# Side-chain changes in a minibinder against a 2'-5' RNA ligase family protein

The site on this Photobacterium 2'-5' RNA ligase family protein mixes aromatic rings, prolines, hydrogen-bonding groups and charges of both signs, mostly on loops. A binder must cover the nonpolar patches while supplying partners for the polar groups between them. The starting design is a helical minibinder of 73 residues. All structures and effects on binding described here are computed, not measured.

Target sequence: MEISKPTYIVAELSGEVASWIHSTRVTLEPGIAHFPEEITLAGSSGVGPISKGQKLSVVVSQLEQVLQNYSCIQFKFKGVSHFPDTEIYFAEPEREEFDRLHAKITETAIVFDDSPFPYNPHCTLKSLTPMESSHEEIISNLVVPVSEHCIRKISIYELDEMKPIKLWERELTKTSR

Starting design: QKELKVLKLMNFIYGDEFGLAAKELKKSGNSEFEKFMKKIEDGSDLSEEDLEELRKEFVKIYRKYKRKKKRRR

Here is the predicted structure of the unmutated complex.
């Protein structure tokens, strides 16, 4: 299989925080509620999507070399933030682990399209739907779950007609040995 | 409504920063971006190859715009 659609690498969110993100999207931006709850590692900022024409098996092999020694990635969210002068709100993570993993992924032989934006790890809560007064009150009261979270899964998605299709996943399970 | 289609495309397919940049370009009245928006709004049968080409075109427009905006006045 060759990469032919917009294709990107994500850290999947799970558990209570993923449920909270889903519920928040249903309230604020239902048009994105069907998208996975994730923090993009490569494909939008820092670097663009995986360049077309590469074999998925080769991309997977490169990503697996990065991930071979990973157990779950622990992090916390800092809170809810937004892009100034926009309707785009997101859960902002402590970024150190995501910056490190992003850098390792971009240093592989995987070819990415260019991106004009610096890498910015985040999880979208609301997008471009115009702000309503009810949204402002809801947003001002949002509290992202502050417990330590754990990324347990790294995935590759493609977008097919605005639908995210999972091409591959790897669990980051603890090693008992 | 046509303008919303372009903003959704930039944001949902290419990411939040693209949506932000598209909104900035629209507010500026940039003529190259206005032509880009019209191409997308009038197009009805976009392919995956077209999407990659559109993204590259957007990046060129945006980079040119940011260089001009950085000029000292």
């Amino acid at each position: 299989m060759e990469i032919s659609k917009p294709t990107y690498i994500v850290a999947e969110l799970s558990g209570e925080v993923a449920s909270w993100i889903h519920s928040t999207r249903v309230t604020l931006e239902p048009g994105i509620a069907h998208f996975p709850e994730e923090i993009t590692l490569a494909g939008s900022s820092g670097v663009g999507p995986i360049s077309k024409g590469q074999k998925l098996s080769v991309v997977v092999s490169q990503l697996e070399q990065v991930l071979q020694n990973y157990s779950c990635i622990q992090f916390k969210f800092k809170g809810v933030s937004h892009f100034p002068d926009t309707e785009i709100y997101f859960a902002e993570p402590e970024r150190e682990e995501f910056d490190r993993l992003h850098a390792k992924i971009t240093e592989t032989a995987i070819v990415f399209d260019d991106s004009p934006f610096p890498y910015n790890p985040h999880c979208t809560l609301k997008s471009l739907t115009p702000m309503e007064s009810s949204h402002e009150e809801i947003i001002s009261n949002l509290v992202v779950p502050v417990s330590e979270h754990c990324i347990r899964k790294i995935s590759i998605y493609e977008l097919d007609e605005m639908k995210p299709i999972k091409l591959w996943e790897r669990e980051l399970t603890k090693t008992s040995r | 409504q046509k303008e919303l289609k372009v903003l959704k495309l930039m944001n949902f397919i290419y990411g939040d920063e693209f949506g932000l940049a598209a909104k900035e370009l629209k507010k500026s009245g940039n003529s190259e971006f206005e032509k880009f928006m019209k191409k997308i709004e009038d197009g009805s049968d976009l392919s995956e190859e077209d999407l990659e080409e559109l993204r590259k075109e957007f990046v060129k427009i945006y980079r040119k715009y940011k260089r001009k905006k950085k000029r000292r006045r």

Each trial changes binder positions in the current lead, initially the starting design, and is compared with that lead.

## Trial 1: G to A at position 15, L to M at position 20

This variant is expected to be a weaker binder and is set aside. Loop residue G15 grazes target S44, whereas A15 grazes target S127 and L128. In helix 2, M20 packs against target F83 as leucine does. Binder K23 loses its salt bridge to target E87. The added methyl may disturb the loop leading into helix 2, though neither change is tested alone.

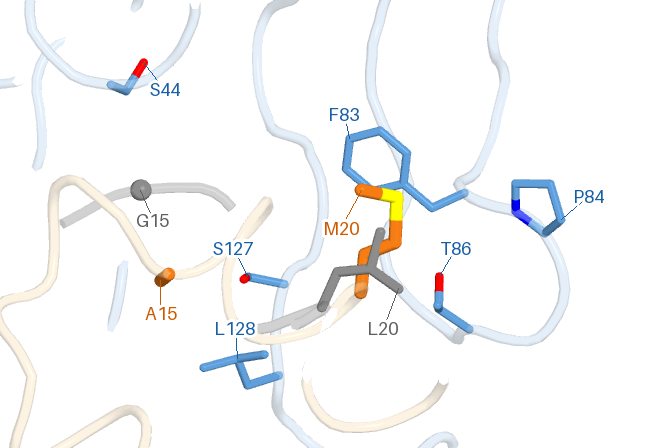
Changes at binder positions 15 and 20 near target S44, F83, S127 and L128, with old side chains gray, new ones orange and target residues blue. These views use one predicted model apiece and draw its polar contacts as dashes; a bond that most other predictions lack is treated as absent in the text.

## Trial 2: G to Q at position 15, D to E at position 16

A much weaker binder is expected, so the current lead stays. Q15 adds hydrogen bonds to target T40 and, through backbone, H122. In helix 2, D16 hydrogen-bonds to target H122 and T124; the longer E16 bonds to T124 and S127 instead and leaves F83. The new bonds may not compensate for a displaced carboxylate or the loss of glycine's backbone freedom.

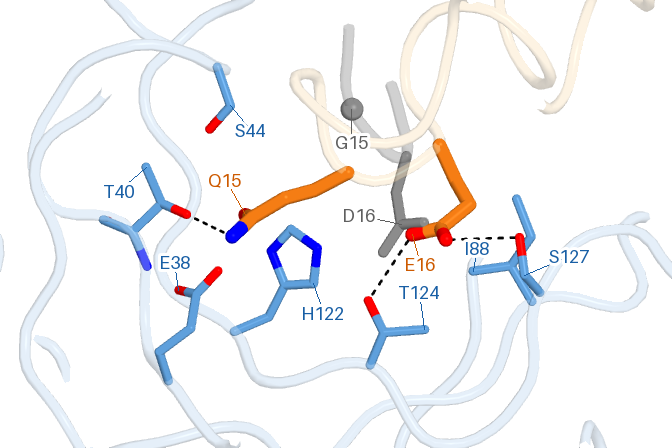
Changes at binder positions 15 and 16, with target T40, S44, H122, T124 and S127.

## Trial 3: N to K at position 11, R to F at position 55

Expected binding is about the same, and the pair is not kept. In helix 1, K11 still packs on target L128 and hydrogen-bonds to S127, through that residue's backbone. In helix 4, F55 trades arginine's contact with target P49 and hydrogen bond to the D114 backbone for packing on F117. The changes could be individually neutral or could offset each other.

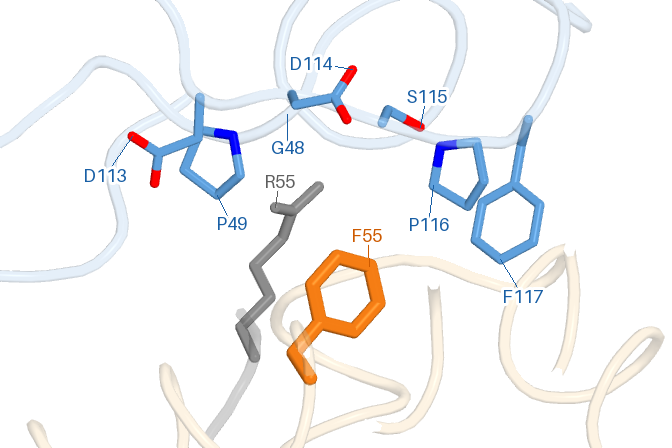
R to F at binder position 55, with target P49, D114 and F117.

## Trial 4: D to E at position 16, F to Y at position 18

The design is expected to be a far weaker binder and is dropped. E16 retains the hydrogen bonds to target H122 and T124 but no longer packs on F83 or H122. Y18, in helix 2, meets target F117 just as phenylalanine does. Both trials with E16 fare badly, suggesting that side-chain length matters even when charge is preserved, though the tyrosine may share the cost.

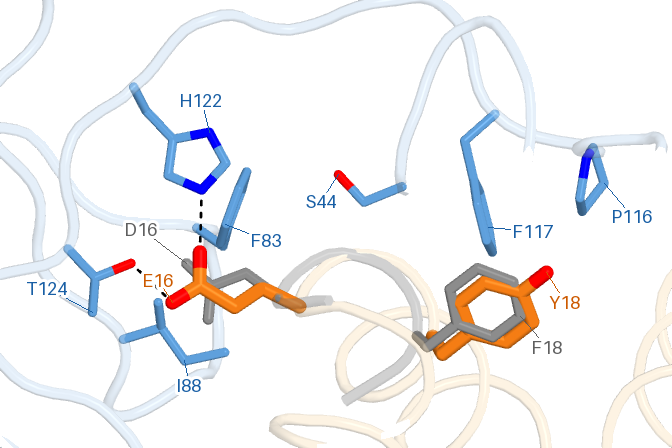
Changes at binder positions 16 and 18, with target F83, F117, H122 and T124.

## Trial 5: E to L at position 48, R to F at position 55

These changes are expected to give a stronger binder, which becomes the current lead. E48, in helix 4, lies against target K5 and close to the like charge of D160; L48 removes that pairing and packs on P6. F55 again moves onto target F117, and binder Y14 gains contact with target P49. Because F55 brings no net gain in trial 3, relief of repulsion at position 48 is a plausible explanation, but it is not isolated.

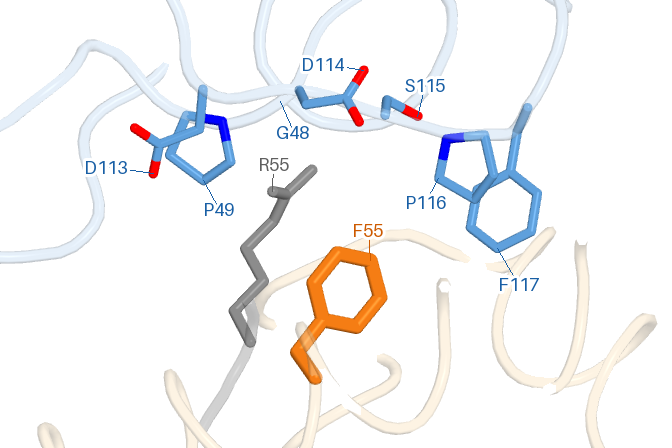
R to F at binder position 55, with target P49, D114, P116 and F117.

## Trial 6: F to Y at position 18, Y to V at position 62

The expectation is a much weaker binder, and the current lead stands. Y18 touches target P116 as well as F117. In helix 4, Y62 covers both residues, but the small V62 reaches only F117, and binder F55 loses its contact there. Thinner aromatic coverage of this target loop may account for the decline, possibly along with the hydroxyl at position 18.

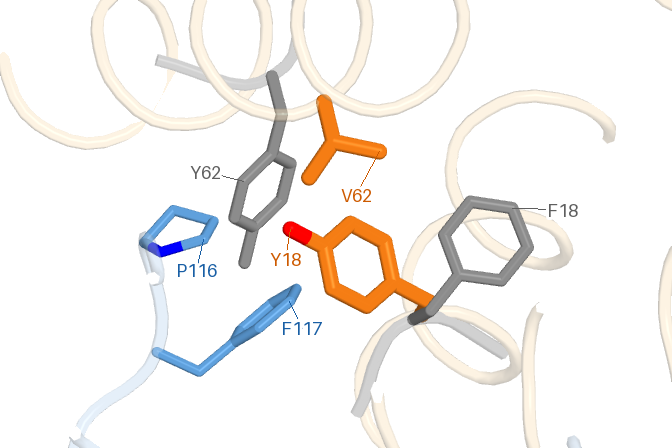
Changes at binder positions 18 and 62, with target P116 and F117.

## Trial 7: Y to Q at position 14, E to I at position 17

This design is expected to be a far weaker binder and is discarded. It cannot be placed reliably on the target, so its contacts are unknown. In the current lead, Y14 in helix 1 rests on target P49, while E17 in helix 2 hydrogen-bonds to target N120 and packs against S45, F83 and F117. Isoleucine cannot make that bond and glutamine lacks a ring; either loss could matter.

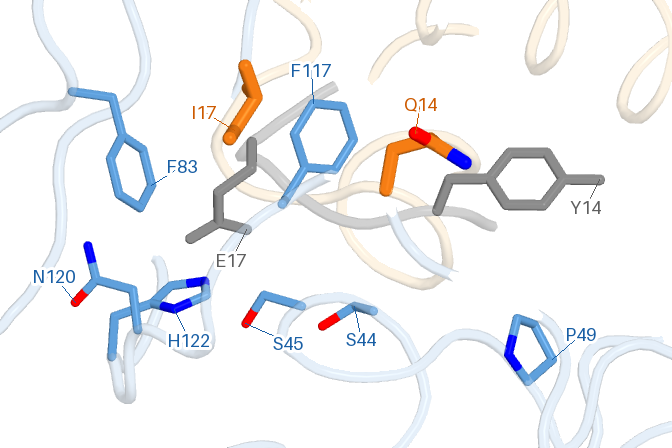
Changes at binder positions 14 and 17, with target S45, P49, F83, F117 and N120.

## Trial 8: F to I at position 12, L to I at position 51

A stronger binder is expected, and both changes pass into the current lead. In helix 1, F12 packs on target I32, F35 and M162; I12 keeps the latter two and exchanges I32 for L159. The smaller, branched side chain may fit this nonpolar patch better. Position 51 has no persistent target contact as either residue, although it could act through the binder's own packing.

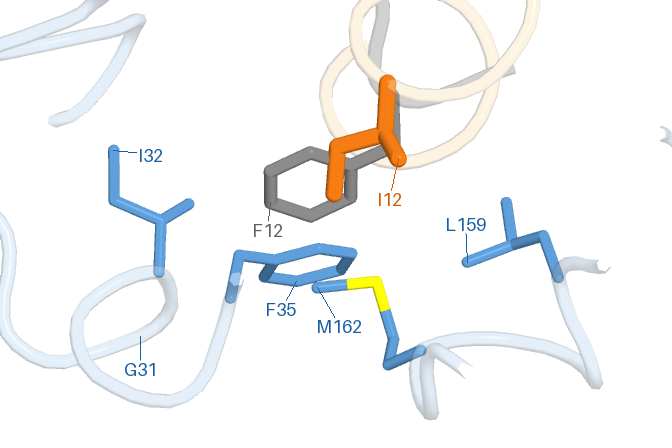
F to I at binder position 12, with target I32, F35, L159 and M162.

## Trial 9: G to L at position 19, L to Y at position 20

The variant is expected to bind about as well as the current lead, which is retained. In helix 2, G19 only brushes target I88 and L128, whereas L19 packs on both and on S127. Y20 extends from target F83 to P84 and T86. The added surface may be offset elsewhere: binder K8 loses a hydrogen bond to target T129, and binder D16 stops packing on target H122.

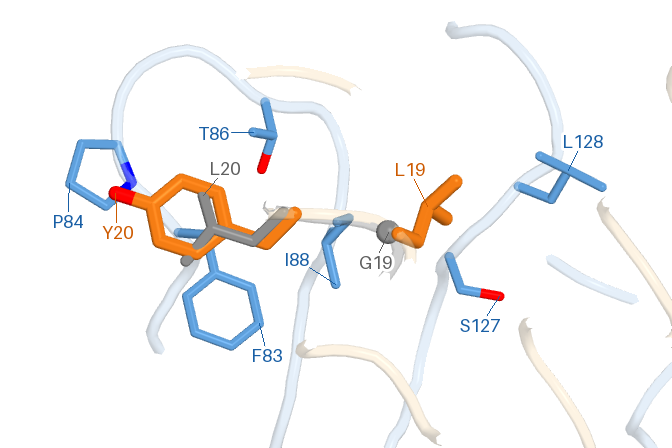
Changes at binder positions 19 and 20, with target F83, P84, T86, I88, S127 and L128.

## Trial 10: F to N at position 55, R to L at position 63

Little difference in binding is expected, and neither change is adopted. F55 packs on target P116 and F117, while N55 has no lasting contact. At position 63 in helix 4, leucine stays on target P116 but cannot form arginine's salt bridge to D114. Neither the ring nor the bridge appears essential in this background.

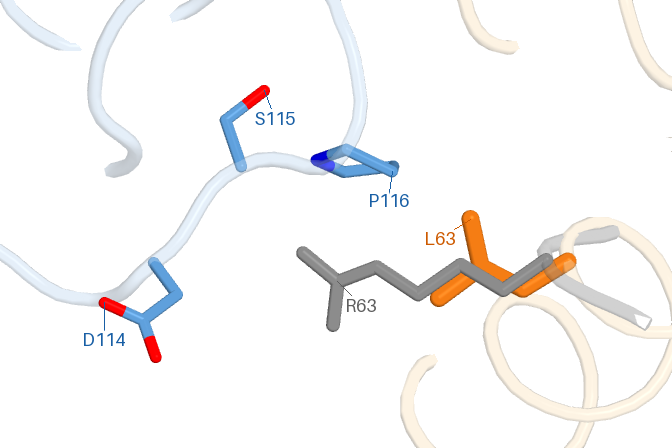
R to L at binder position 63, with target D114, S115 and P116.

## Trial 11: F to M at position 18, E to D at position 52

Together these are expected to make a much weaker binder, so the current lead is unchanged. M18 still touches target F117, but without an aromatic face. In helix 4, E52 forms a salt bridge with target K52; the shorter D52 loses it and sits near the negative charge of target D113. Binder L48 also leaves target P6. Poorer ring packing and charge repulsion could both contribute.

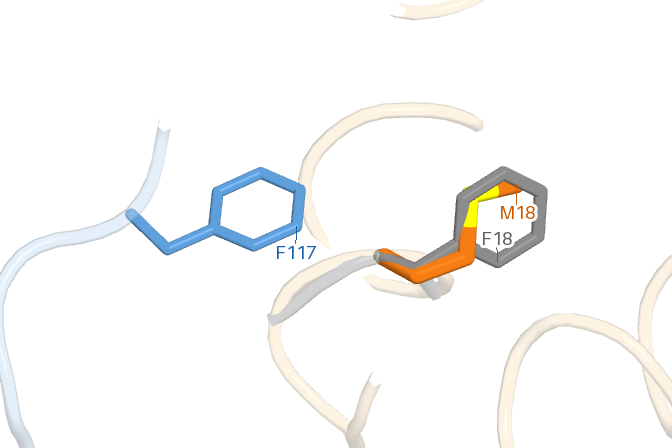
F to M at binder position 18, with target F117.

## Trial 12: K to T at position 23, Y to F at position 62

Expected binding is essentially unchanged, and the pair is not carried forward. T23, in helix 2, keeps lysine's contact with target T86 but loses the salt bridge to E87. F62 covers target P116 and F117 as tyrosine does. Alongside trial 6, this suggests that the ring at position 62 matters more than its hydroxyl.

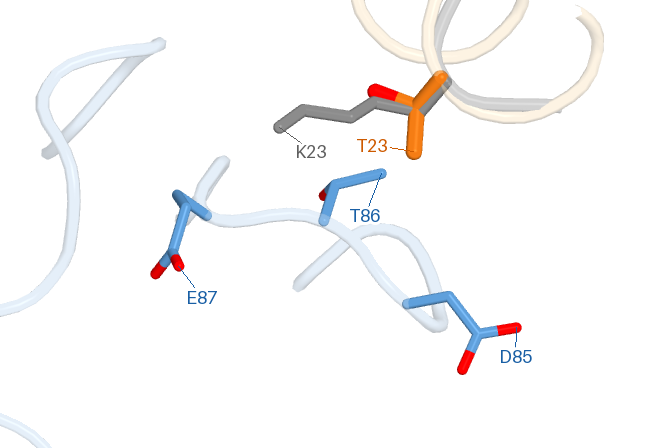
K to T at binder position 23, with target D85, T86 and E87.

## Trial 13: L to M at position 20, R to F at position 63

This variant is expected to be a comparable binder and does not replace the current lead. M20 keeps the contact with target F83, and F63 packs on target P116 without the salt bridge to D114. That bridge again seems dispensable. Tolerance of M20 here points toward A15 as the liability in trial 1, although the backgrounds differ.

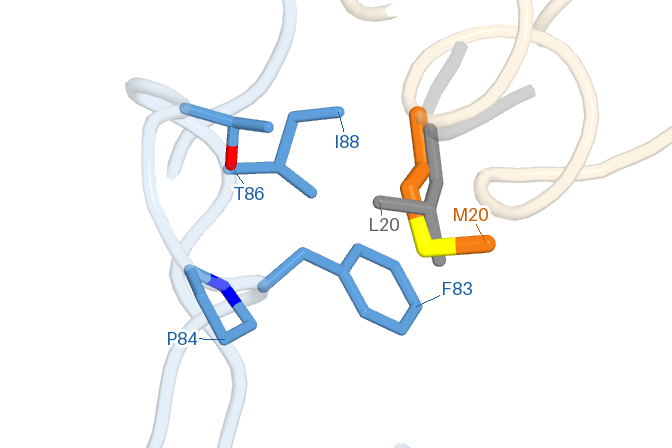
L to M at binder position 20, with target F83, P84, T86 and I88.

## Trial 14: E to D at position 17, F to Y at position 18

The design is expected to be a weaker binder and is not kept. D17 preserves the hydrogen bond to target N120 and contact with F117 but no longer reaches S45 or F83. Y18 stays on target F117, while binder F55 loses that contact. Glutamate's extra length may supply useful packing, but every variant carrying Y18 declines, so the cause remains unresolved.

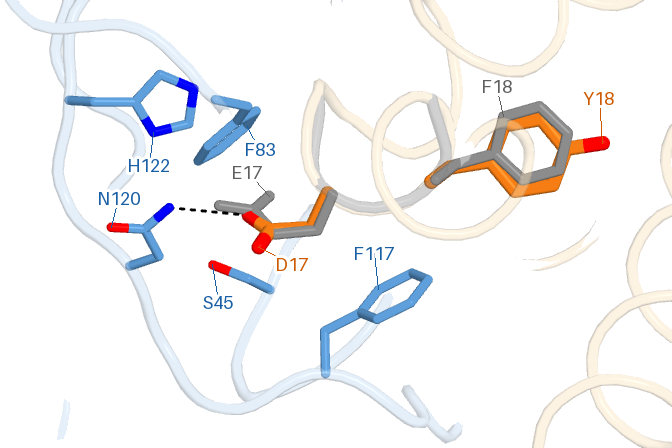
Changes at binder positions 17 and 18, with target S45, F83, F117 and N120.

## Trial 15: I to F at position 13, L to F at position 20

No appreciable change in binding is expected, and the current lead remains. In helix 1, F13 keeps isoleucine's contacts with target P6 and L159 and adds E161. F20 spreads from target F83 onto P84 and T86. Both positions seem to have room for a ring; the contacts do not explain why the extra packing brings no gain.

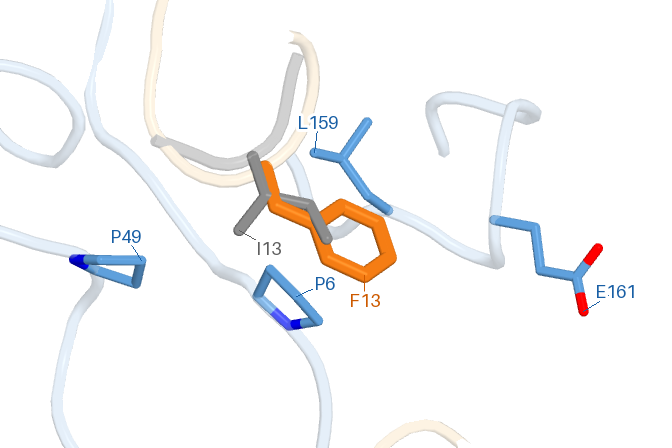
I to F at binder position 13, with target P6, L159 and E161.

## Trial 16: L to P at position 4, A to P at position 21

A far weaker binder is expected, and the changes are rejected. No trustworthy bound arrangement emerges for this variant. In the current lead, L4 in helix 1 skims target L128 and P130, and A21 in helix 2 packs on target F117. Proline lacks a backbone amide hydrogen and can kink a helix, so distortion of the binder is a plausible cause.

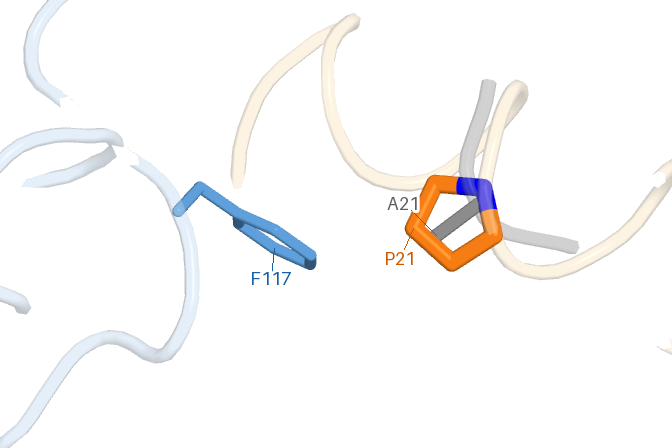
A to P at binder position 21, with target F117.

## The final design

The best design comes from trial 8. It carries F to I at position 12, E to L at position 48, L to I at position 51 and R to F at position 55. It is expected to be a much stronger binder than the starting design, and its interface is predicted with confidence.

Final sequence: QKELKVLKLMNIIYGDEFGLAAKELKKSGNSEFEKFMKKIEDGSDLSLEDIEELFKEFVKIYRKYKRKKKRRR

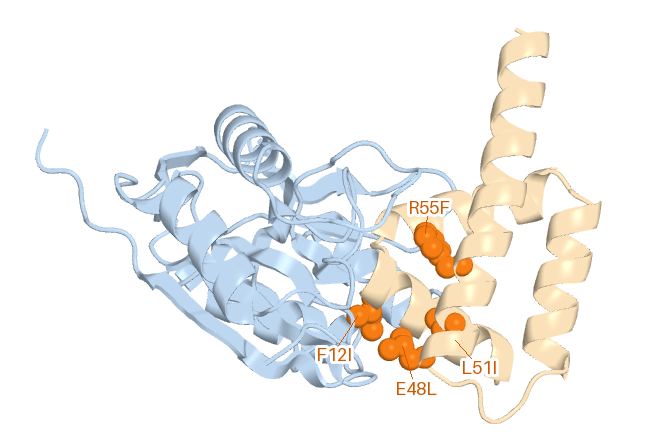
The final complex, with the target pale blue, the binder pale orange and side chains that differ from the start as orange spheres.

## What the predictions favor

Because the changes come in pairs, preferences at single positions are inferences. At the polar center, the predictions favor binder D16 against target H122 and T124, and binder E17 against target N120, each at its original length. A flexible G15 is favored just before them.

Around target P116 and F117, they favor phenylalanine at binder position 18 and an aromatic ring at 62. Binder I12 suits the patch formed by target F35, L159 and M162, and a nonpolar residue at binder position 48 suits target P6. Glutamate at binder position 52 is favored for reaching target K52.

Binder positions 13, 19, 20, 23, 55 and 63 appear more permissive: extra bulk there brings no predicted gain, and the salt bridges from 23 and 63 seem optional. The predictions argue against resizing the central acids, removing the rings at 14, 18 or 62, placing acids near target D113 or D160, and putting proline in the binding helices.